The target is a Toprim domain-containing protein from Bacillales.

Target sequence: MIVDKCIIVEGRSDKLNIAPIFAEDVKIICTNGTISEDALLDLLEPFEECKLYTLFDADNSGEKLRKLTKRIYSEAVHLFIPRTYIEVANAPRKVLANLLSEAKFSVHKQYLSSSIEI

Starting minibinder sequence: SNANSRAVEPRFYDAAREIFAGVKPGMTVREFRRLAKAVFEKNGYDVKDPEVRAAIKQLALAFLKAMDQ

Structure prediction before any mutation:
Amino acid sequence: MIVDKCIIVEGRSDKLNIAPIFAEDVKIICTNGTISEDALLDLLEPFEECKLYTLFDADNSGEKLRKLTKRIYSEAVHLFIPRTYIEVANAPRKVLANLLSEAKFSVHKQYLSSSIEI
Amino acid sequence: SNANSRAVEPRFYDAAREIFAGVKPGMTVREFRRLAKAVFEKNGYDVKDPEVRAAIKQLALAFLKAMDQ
């Protein structure tokens, strides 16, 4: 049995930034801003058999969404962008690709860092 | 608890009591929802019925509140 992987982000701009990175079919779910516990439960219902990942902004809003998701989907894996970028929508795709690859997502090779060591 | 079972319409009380009687220490919300679906199906309900889905949602919310205790 194949376990589908799902990732939840805050908004559409986050989704648009990460979607091109994936080299596999991944369900990308958007909260579209602030969301109640009731609404998040409805949003995640179709995905309750998925392995759920969170990728929220590195700010207070993102932290609230992580806590809320942890409460209703305790098995979720939380991914964190470096705080210097603050928003997922603004993080470089190479940074996001490395993060997603470390979490075992299939990502397109053109986004993986060929780091030049300093 | 009987209070948690009354989160739904009276016609669902027997199913709701059975669901909460099956709760185990450490049960997750996802496991609770699976239990709820199985109990409703066993009792002859269609779990895709909007009223049954709404009942399961209300029971899951009650389960979450119970976890805070």
């Amino acid at each position: 049995m194949i376990v589908d992987k799902c990732i939840i982000v805050e908004g559409r701009s986050d989704k648009l930034n990460i979607a091109p990175i994936f080299a596999e079919d991944v369900k990308i779910i958007c909260t579209n801003g602030t969301i109640s516990e009731d609404a998040l439960l409805d949003l995640l219902e179709p995905f309750e058999e998925c392995k759920l990942y969170t990728l929220f902004d590195a700010d207070n809003s993102g932290e609230k969404l992580r806590k809320l998701t942890k409460r209703i989907y305790s098995e979720a894996v939380h991914l964190f962008i470096p705080r210097t970028y603050i928003e997922v929508a603004n993080a470089p795709r190479k940074v996001l690709a490395n993060l997603l690859s470390e979490a075992k997502f299939s990502v397109h090779k053109q986004y993986l860092s060929s780091s030049i060591e300093i | 608890s009987n209070a948690n079972s009354r989160a739904v319409e009276p016609r669902f009380y027997d199913a709701a009591r059975e669901i909460f009687a099956g709760v185990k220490p450490g049960m997750t919300v996802r496991e609770f929802r699976r239990l709820a679906k199985a109990v409703f199906e066993k009792n002859g309900y269609d779990v895709k019925d909007p009223e049954v889905r709404a009942a399961i949602k209300q029971l899951a919310l009650a389960f979450l509140k119970a976890m805070d205790q």

All structures and binding effects here are computed rather than measured.

## Variant 1: N43H/R53Y

In the starting binder, N43 on helix 3 has no lasting contact with the target, while R53 on helix 4 forms a salt bridge with target E45. Predicted binding under N43H/R53Y is roughly preserved, so the starting design remains the incumbent.

Y53 lies against target E45 and hydrogen bonds to target D42, while H43 stays out of the interface. Binder K37 gains a salt bridge to target E45, and binder R33 loses its bridge to target E48. These gains and losses may cancel.

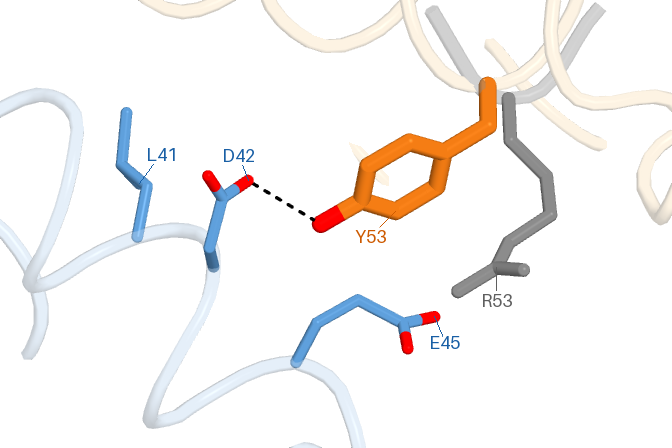
R53Y beside target L41, D42 and E45, with the old side chain gray, the new one orange and target residues blue. Throughout, dashed lines are the polar contacts of just the one model drawn; a bond that most other predictions lack is treated as absent in the text.

## Variant 2: R53Y/A54E/M67R

All three changes are on binder helix 4, where R53 pairs with target E45 and neither A54 nor M67 engages the target. The mutant should bind far more avidly than the incumbent, according to the prediction, and takes its place.

Y53 again meets target D42 and E45, E54 finds no partner, and R67 hydrogen bonds to the backbone of target R71. Binder R30 also reaches the backbone of target C50. Since the previous variant had Y53 without a gain, R67 is a plausible contributor, though its effect is not isolated.

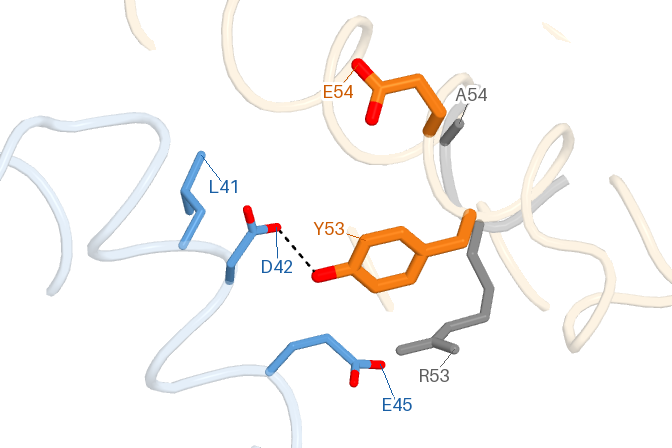
R53Y/A54E with target L41, D42 and E45.

## Variant 3: R30E/Y53H

Binder R30, on helix 3, hydrogen bonds to the target backbone at F47, E48 and C50, rests against target E48, L52, Y73 and E75, and forms a salt bridge with E75. Binder Y53 contacts target D42 and E45. Summary for R30E/Y53H: a large predicted setback.

No reliable bound arrangement emerges. Glutamate cannot donate arginine's hydrogen bonds and probably repels the acidic target loops, although Y53H may share the blame.

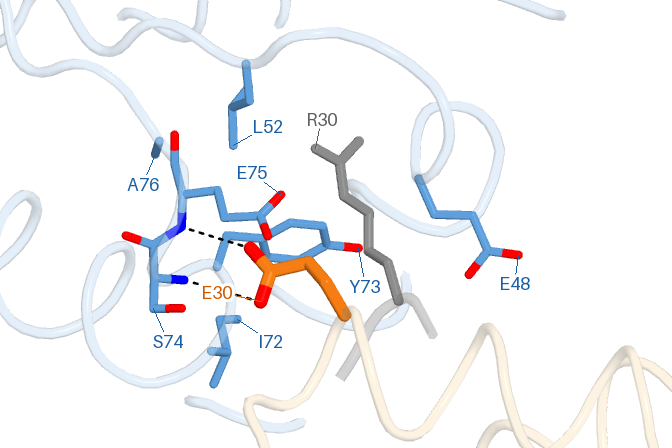
R30E among target E48, L52, I72, Y73, S74, E75 and A76.

## Variant 4: Y53R/A66M

On binder helix 4, Y53 hydrogen bonds to target D42 and leans on target E45, while A66 has no partner. Predicted binding under Y53R/A66M is severely impaired.

R53 recovers its salt bridge to target E45 but misses D42, and M66 adds no contact. Binder R33 and K37 both lose contact with E45, so the arginine may be competing with them in this variant.

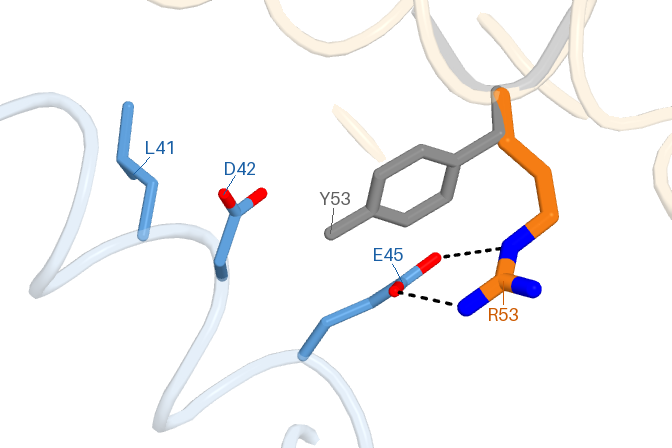
Y53R near target L41, D42 and E45.

## Variant 5: Y53R/R67K

This pair replaces the binder tyrosine at target D42 and E45 and the arginine that bonds to the backbone of target R71. The mutant is expected to bind less avidly than the incumbent.

R53 pairs with target E45, but K67 holds nothing, perhaps because lysine is shorter and offers fewer hydrogen bond donors. New contacts from binder T28, L61 and L64 apparently do not compensate.

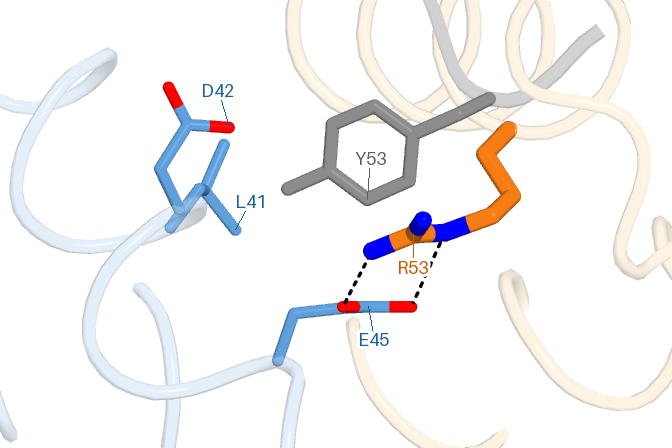
Y53R shown against target L41, D42 and E45.

## Variant 6: T28H/Y53H

T28, in the binder loop before helix 3, rests against target E75, and binder Y53 spans target D42 and E45. Summary for T28H/Y53H: a major setback in computed binding.

H28 keeps the contact with target E75 and adds a hydrogen bond to target S74. H53 still touches target E45 but has no bond to D42, which suggests that the smaller ring lacks tyrosine's reach.

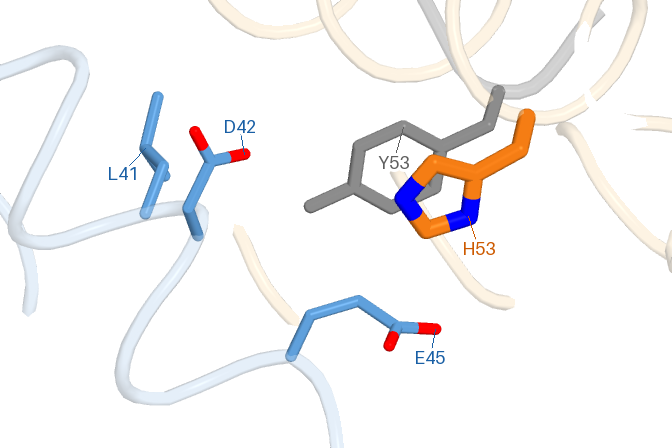
Y53H alongside target L41, D42 and E45.

## Variant 7: K37R/D68G

Binder K37, on helix 3, bridges target E45 and E48, while D68, near the end of helix 4, only grazes target R71. Modelled binding under K37R/D68G is impaired.

R37 keeps the same salt bridges, G68 has no target contact, and binder R33 gains a hydrogen bond to target Y73. Little is visibly lost, so the cost may come from glycine loosening the helix end or removing a charge near target R71.

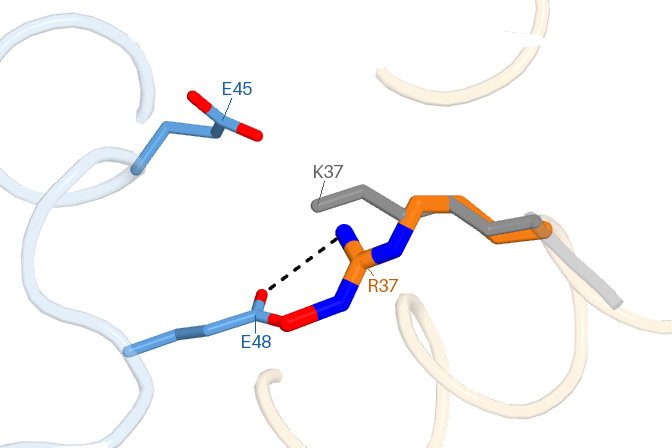
K37R with target E45 and E48.

## Variant 8: S5V/E41R/I56N

Binder S5, E41 and I56 sit on helices 1, 3 and 4, and none touches the target consistently. The mutant is predicted to bind more avidly and becomes the incumbent.

The new side chains also stay clear of the target, though binder L64 now meets target L41. E41R makes the binder more positive, which could suit this acidic site, but the contacts do not establish a cause.

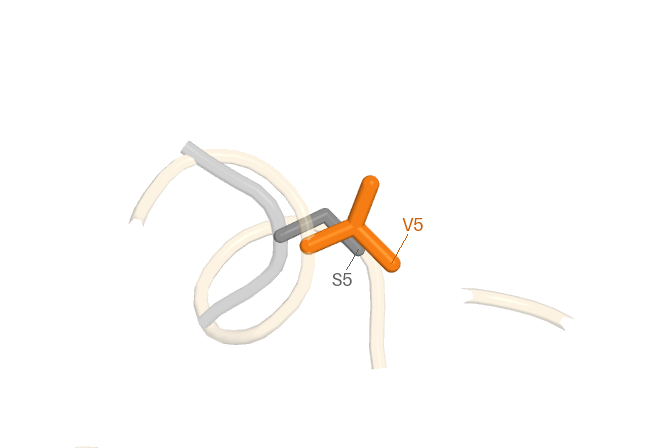
S5V, with no target residue near enough to draw.

## Variant 9: R33W/R34G

On helix 3, binder R33 hydrogen bonds to the backbone of target L41 and lies against target E45. Binder R34 touches target E48 and E49, bonding to the backbone of the first and forming a salt bridge with the second. Summary for R33W/R34G: a severe predicted setback.

The complex cannot be modelled with confidence. Losing positive charge opposite these glutamates is a likely cause, and tryptophan's bulk or glycine's flexibility could add to it.

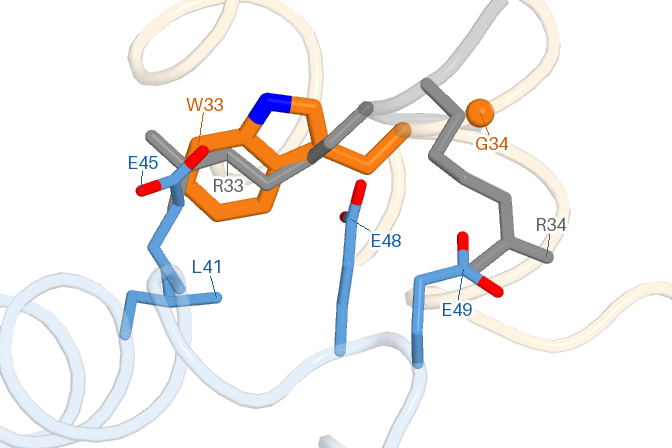
R33W/R34G facing target L41, E45, E48 and E49.

## Variant 10: E31Q/L35A

Binder E31 and L35 are also on helix 3, but neither has a stable target contact. Predicted binding under E31Q/L35A is improved, and both changes pass into the incumbent.

Q31 and A35 form no contacts that explain this. Removing a negative charge next to binder R30 might ease the approach to the acidic target, but L35A could matter just as much.

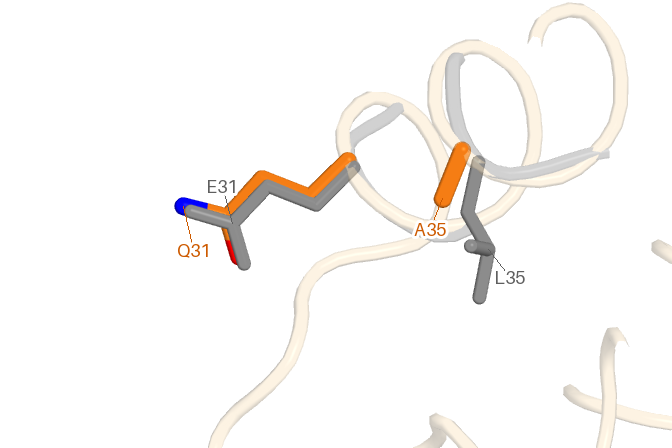
E31Q/L35A, with no target residue within drawing distance.

## Variant 11: I19V/Y53R/R67K

Binder I19, on helix 2, is outside the interface. Binder Y53 holds target D42 and E45, and binder R67 holds the backbone of target R71. The mutant is expected to bind far less avidly than the incumbent.

V19 and K67 have no target partners, and as R53 pairs with target E45, binder K37 loses its bridge there. The missing hydrogen bonds from helix 4 probably contribute.

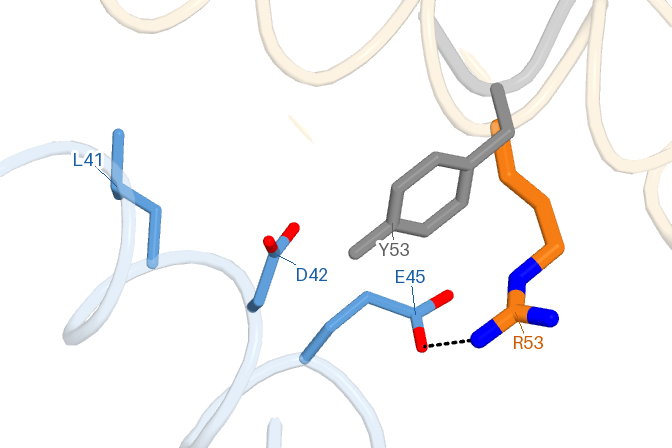
Y53R next to target L41, D42 and E45.

## Variant 12: K37G/L61H/D68Q

Binder K37 pairs with target E45 and E48. On helix 4, binder L61 lies against target E37 and L41, and binder D68 forms a salt bridge with target R71. Summary for K37G/L61H/D68Q: a large computed setback.

The binder's placement is too uncertain to read contacts from. Lost charge pairs, a glycine within a helix and a polar ring against target L41 could each be responsible.

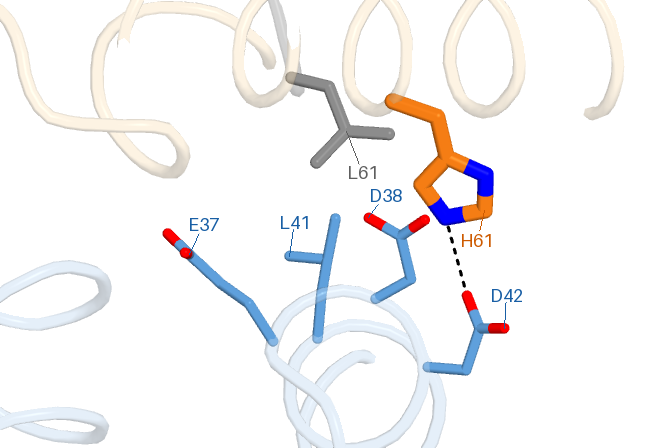
L61H with target E37, D38, L41 and D42.

## Variant 13: A3K/D46S/Y53R

Binder A3 on helix 1 and D46 in a loop make no regular target contact, whereas Y53 engages target D42 and E45. Predicted binding under A3K/D46S/Y53R is impaired.

K3 and S46 remain unengaged, and R53 trades the tyrosine's contacts for a salt bridge to target E45. Every change here makes the binder more positive, so net charge alone seems a poor guide.

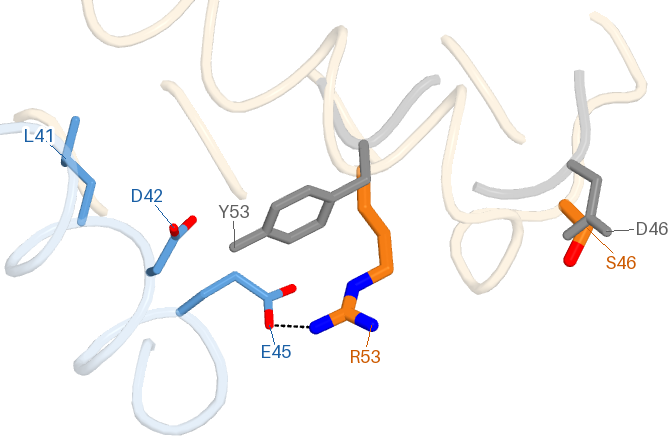
Y53R/D46S with target L41, D42 and E45.

## Variant 14: N4Y/R30K/Y53R

Binder N4, on helix 1, has no target partner. Binder R30 links the target loops around E48 and E75, and binder Y53 sits on target D42 and E45. By the prediction, the mutant should bind much less avidly than the incumbent.

K30 retains only target E48, R53 pairs with target E45, and Y4 adds no contact. Lysine's single amino group probably cannot reproduce the hydrogen bond network of arginine, though Y53R confounds the comparison.

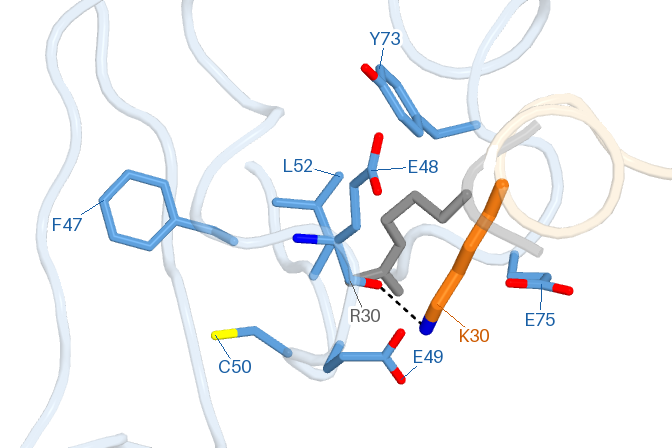
R30K among target F47, E48, E49, C50, L52, Y73 and E75.

## Variant 15: N4P/Y53R/R67K

The unengaged binder N4 changes along with Y53, which contacts target D42 and E45, and R67, which bonds to the backbone of target R71. Summary for N4P/Y53R/R67K: a major predicted setback.

P4 makes no contact, R53 bridges to target E45, and K67 merely brushes target S74. Binder D68 also loses its salt bridge to target R71, suggesting a looser hold at that end of helix 4.

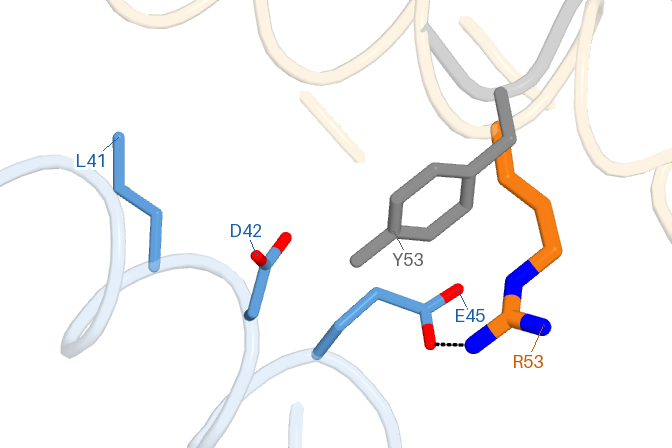
Y53R viewed with target L41, D42 and E45.

## Variant 16: R30K/R34K/L61R

Binder R30 bonds to the backbone of target F47, E48 and C50 and pairs with target E75. Binder R34 pairs with target E49, and binder L61 covers target E37 and L41. Computed binding under R30K/R34K/L61R is strongly impaired.

The lysines keep those salt bridges, and R61 adds bridges to target E37 and D38. However, K30 lets go of target L52 and the F47 and E48 backbone, and binder L64 leaves target L41. Extra charge pairs seem unable to replace backbone bonds and nonpolar packing.

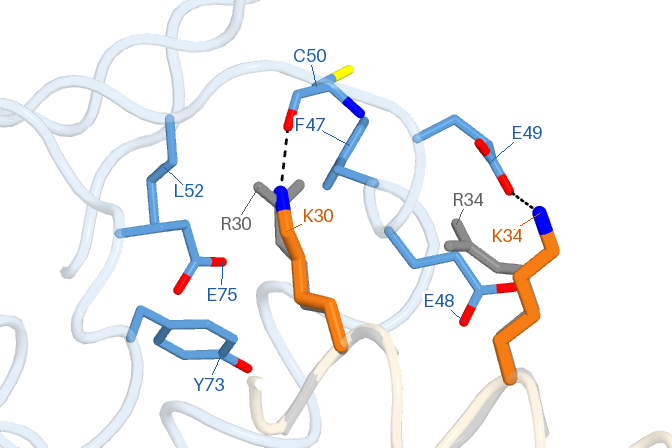
R30K/R34K with target F47, E48, E49, C50, L52, Y73 and E75.

## Variant 17: Y53R/N56L

Binder Y53 meets target D42 and E45, while N56, a turn further along helix 4, has no lasting contact. The mutant is predicted to bind far less avidly than the incumbent.

R53 pairs with target E45, and L56 stays off the target. Binder R33 gives up the backbone of target L41 for salt bridges to E45 and E48, and binder R30 loses target L52. The disturbance may therefore extend to helix 3.

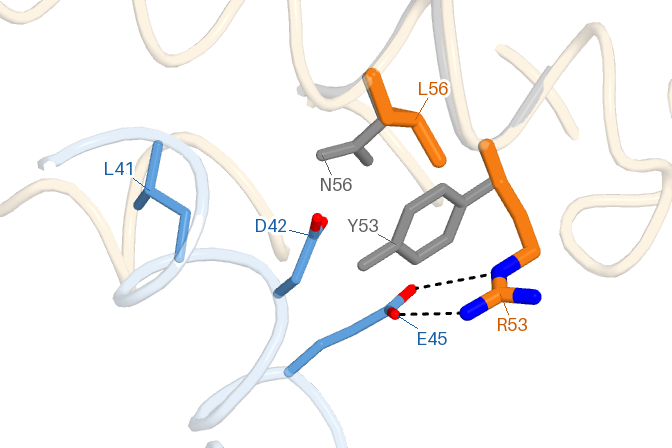
Y53R/N56L near target L41, D42 and E45.

## Variant 18: R33Y/R34T/K57R

Binder R33 contacts target E45 and the L41 backbone, and binder R34 pairs with target E49. On helix 4, binder K57 lies along target D38, L41 and D42, forming salt bridges with the aspartates. Summary for R33Y/R34T/K57R: a large setback in modelled binding.

Y33 rests on target E45 and E48, and T34 hydrogen bonds to E48. R57 keeps the salt bridges without the lysine's packing. As in variant 9, removing these helix 3 arginines is a plausible cause.

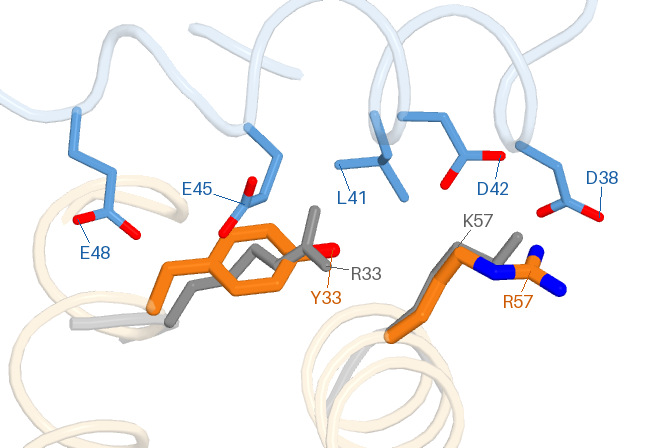
K57R/R33Y with target D38, L41, D42, E45 and E48.

## Variant 19: T28Y/Y53N/R67Q

In the binder, T28 touches target E75, Y53 engages target D42 and E45, and R67 bonds to the backbone of target R71. Predicted binding under T28Y/Y53N/R67Q is greatly impaired.

Y28 shifts to target S74, N53 only skims target E45, and Q67 has no partner. Binder R30 also loses its bond to target F47. The shorter amide side chains probably cannot reach their predecessors' partners.

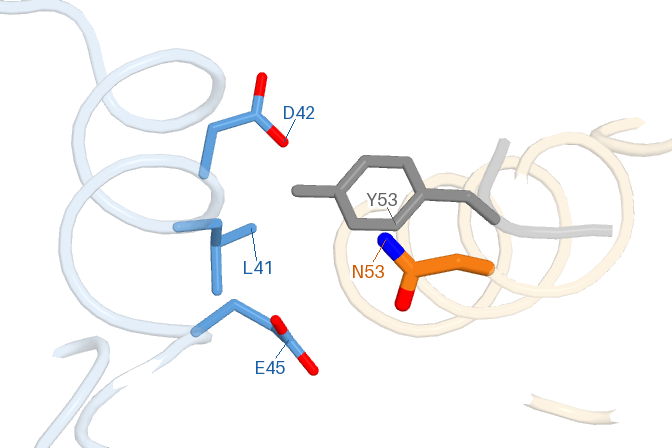
Y53N beside target L41, D42 and E45.

## The final design and what the target wants

The best design is variant 10, which carries S5V/E31Q/L35A/E41R/R53Y/A54E/I56N/M67R and is predicted to bind far better than the start, with a confidently modelled interface.

Final sequence: SNANVRAVEPRFYDAAREIFAGVKPGMTVRQFRRAAKAVFRKNGYDVKDPEVYEANKQLALAFLKARDQ

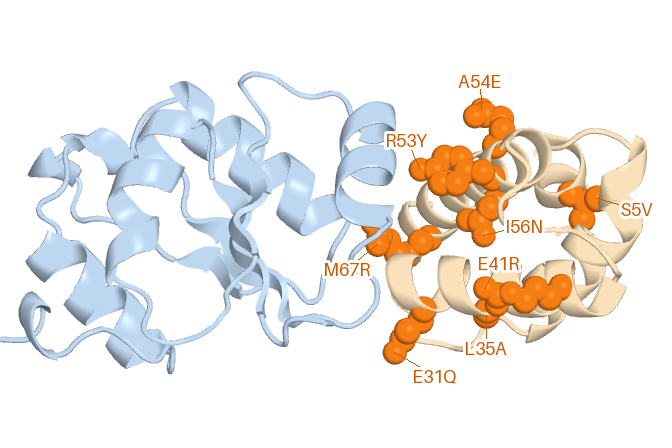
The final complex, with the target pale blue, the binder pale orange and side chains that differ from the start as orange spheres.

The predictions favor precisely placed positive side chains against this acidic site. On binder helix 3, that means arginine at 30 for the target loop backbone and E75, arginines at 33 and 34 for target L41, E45 and E49, and a basic residue at 37 for target E45 and E48.

On binder helix 4, they favor tyrosine at 53 for target D42 and E45, lysine at 57 for target D38 and D42, and arginine at 67 with aspartate at 68 for target R71. Nonpolar binder V29, L61 and L64 cover the patch formed by target L41, I72 and Y73. Changes outside the interface can also help, for reasons the contacts leave open.

The predictions disfavor lysine or glutamate at binder position 30, removal of the arginines at 33 and 34, histidine or arginine at 61, and glycine in the contacting helices. Once binder Y53 and R67 are in place, every variant that replaces either fares worse. All changes come in groups, so these preferences for individual positions remain inferences.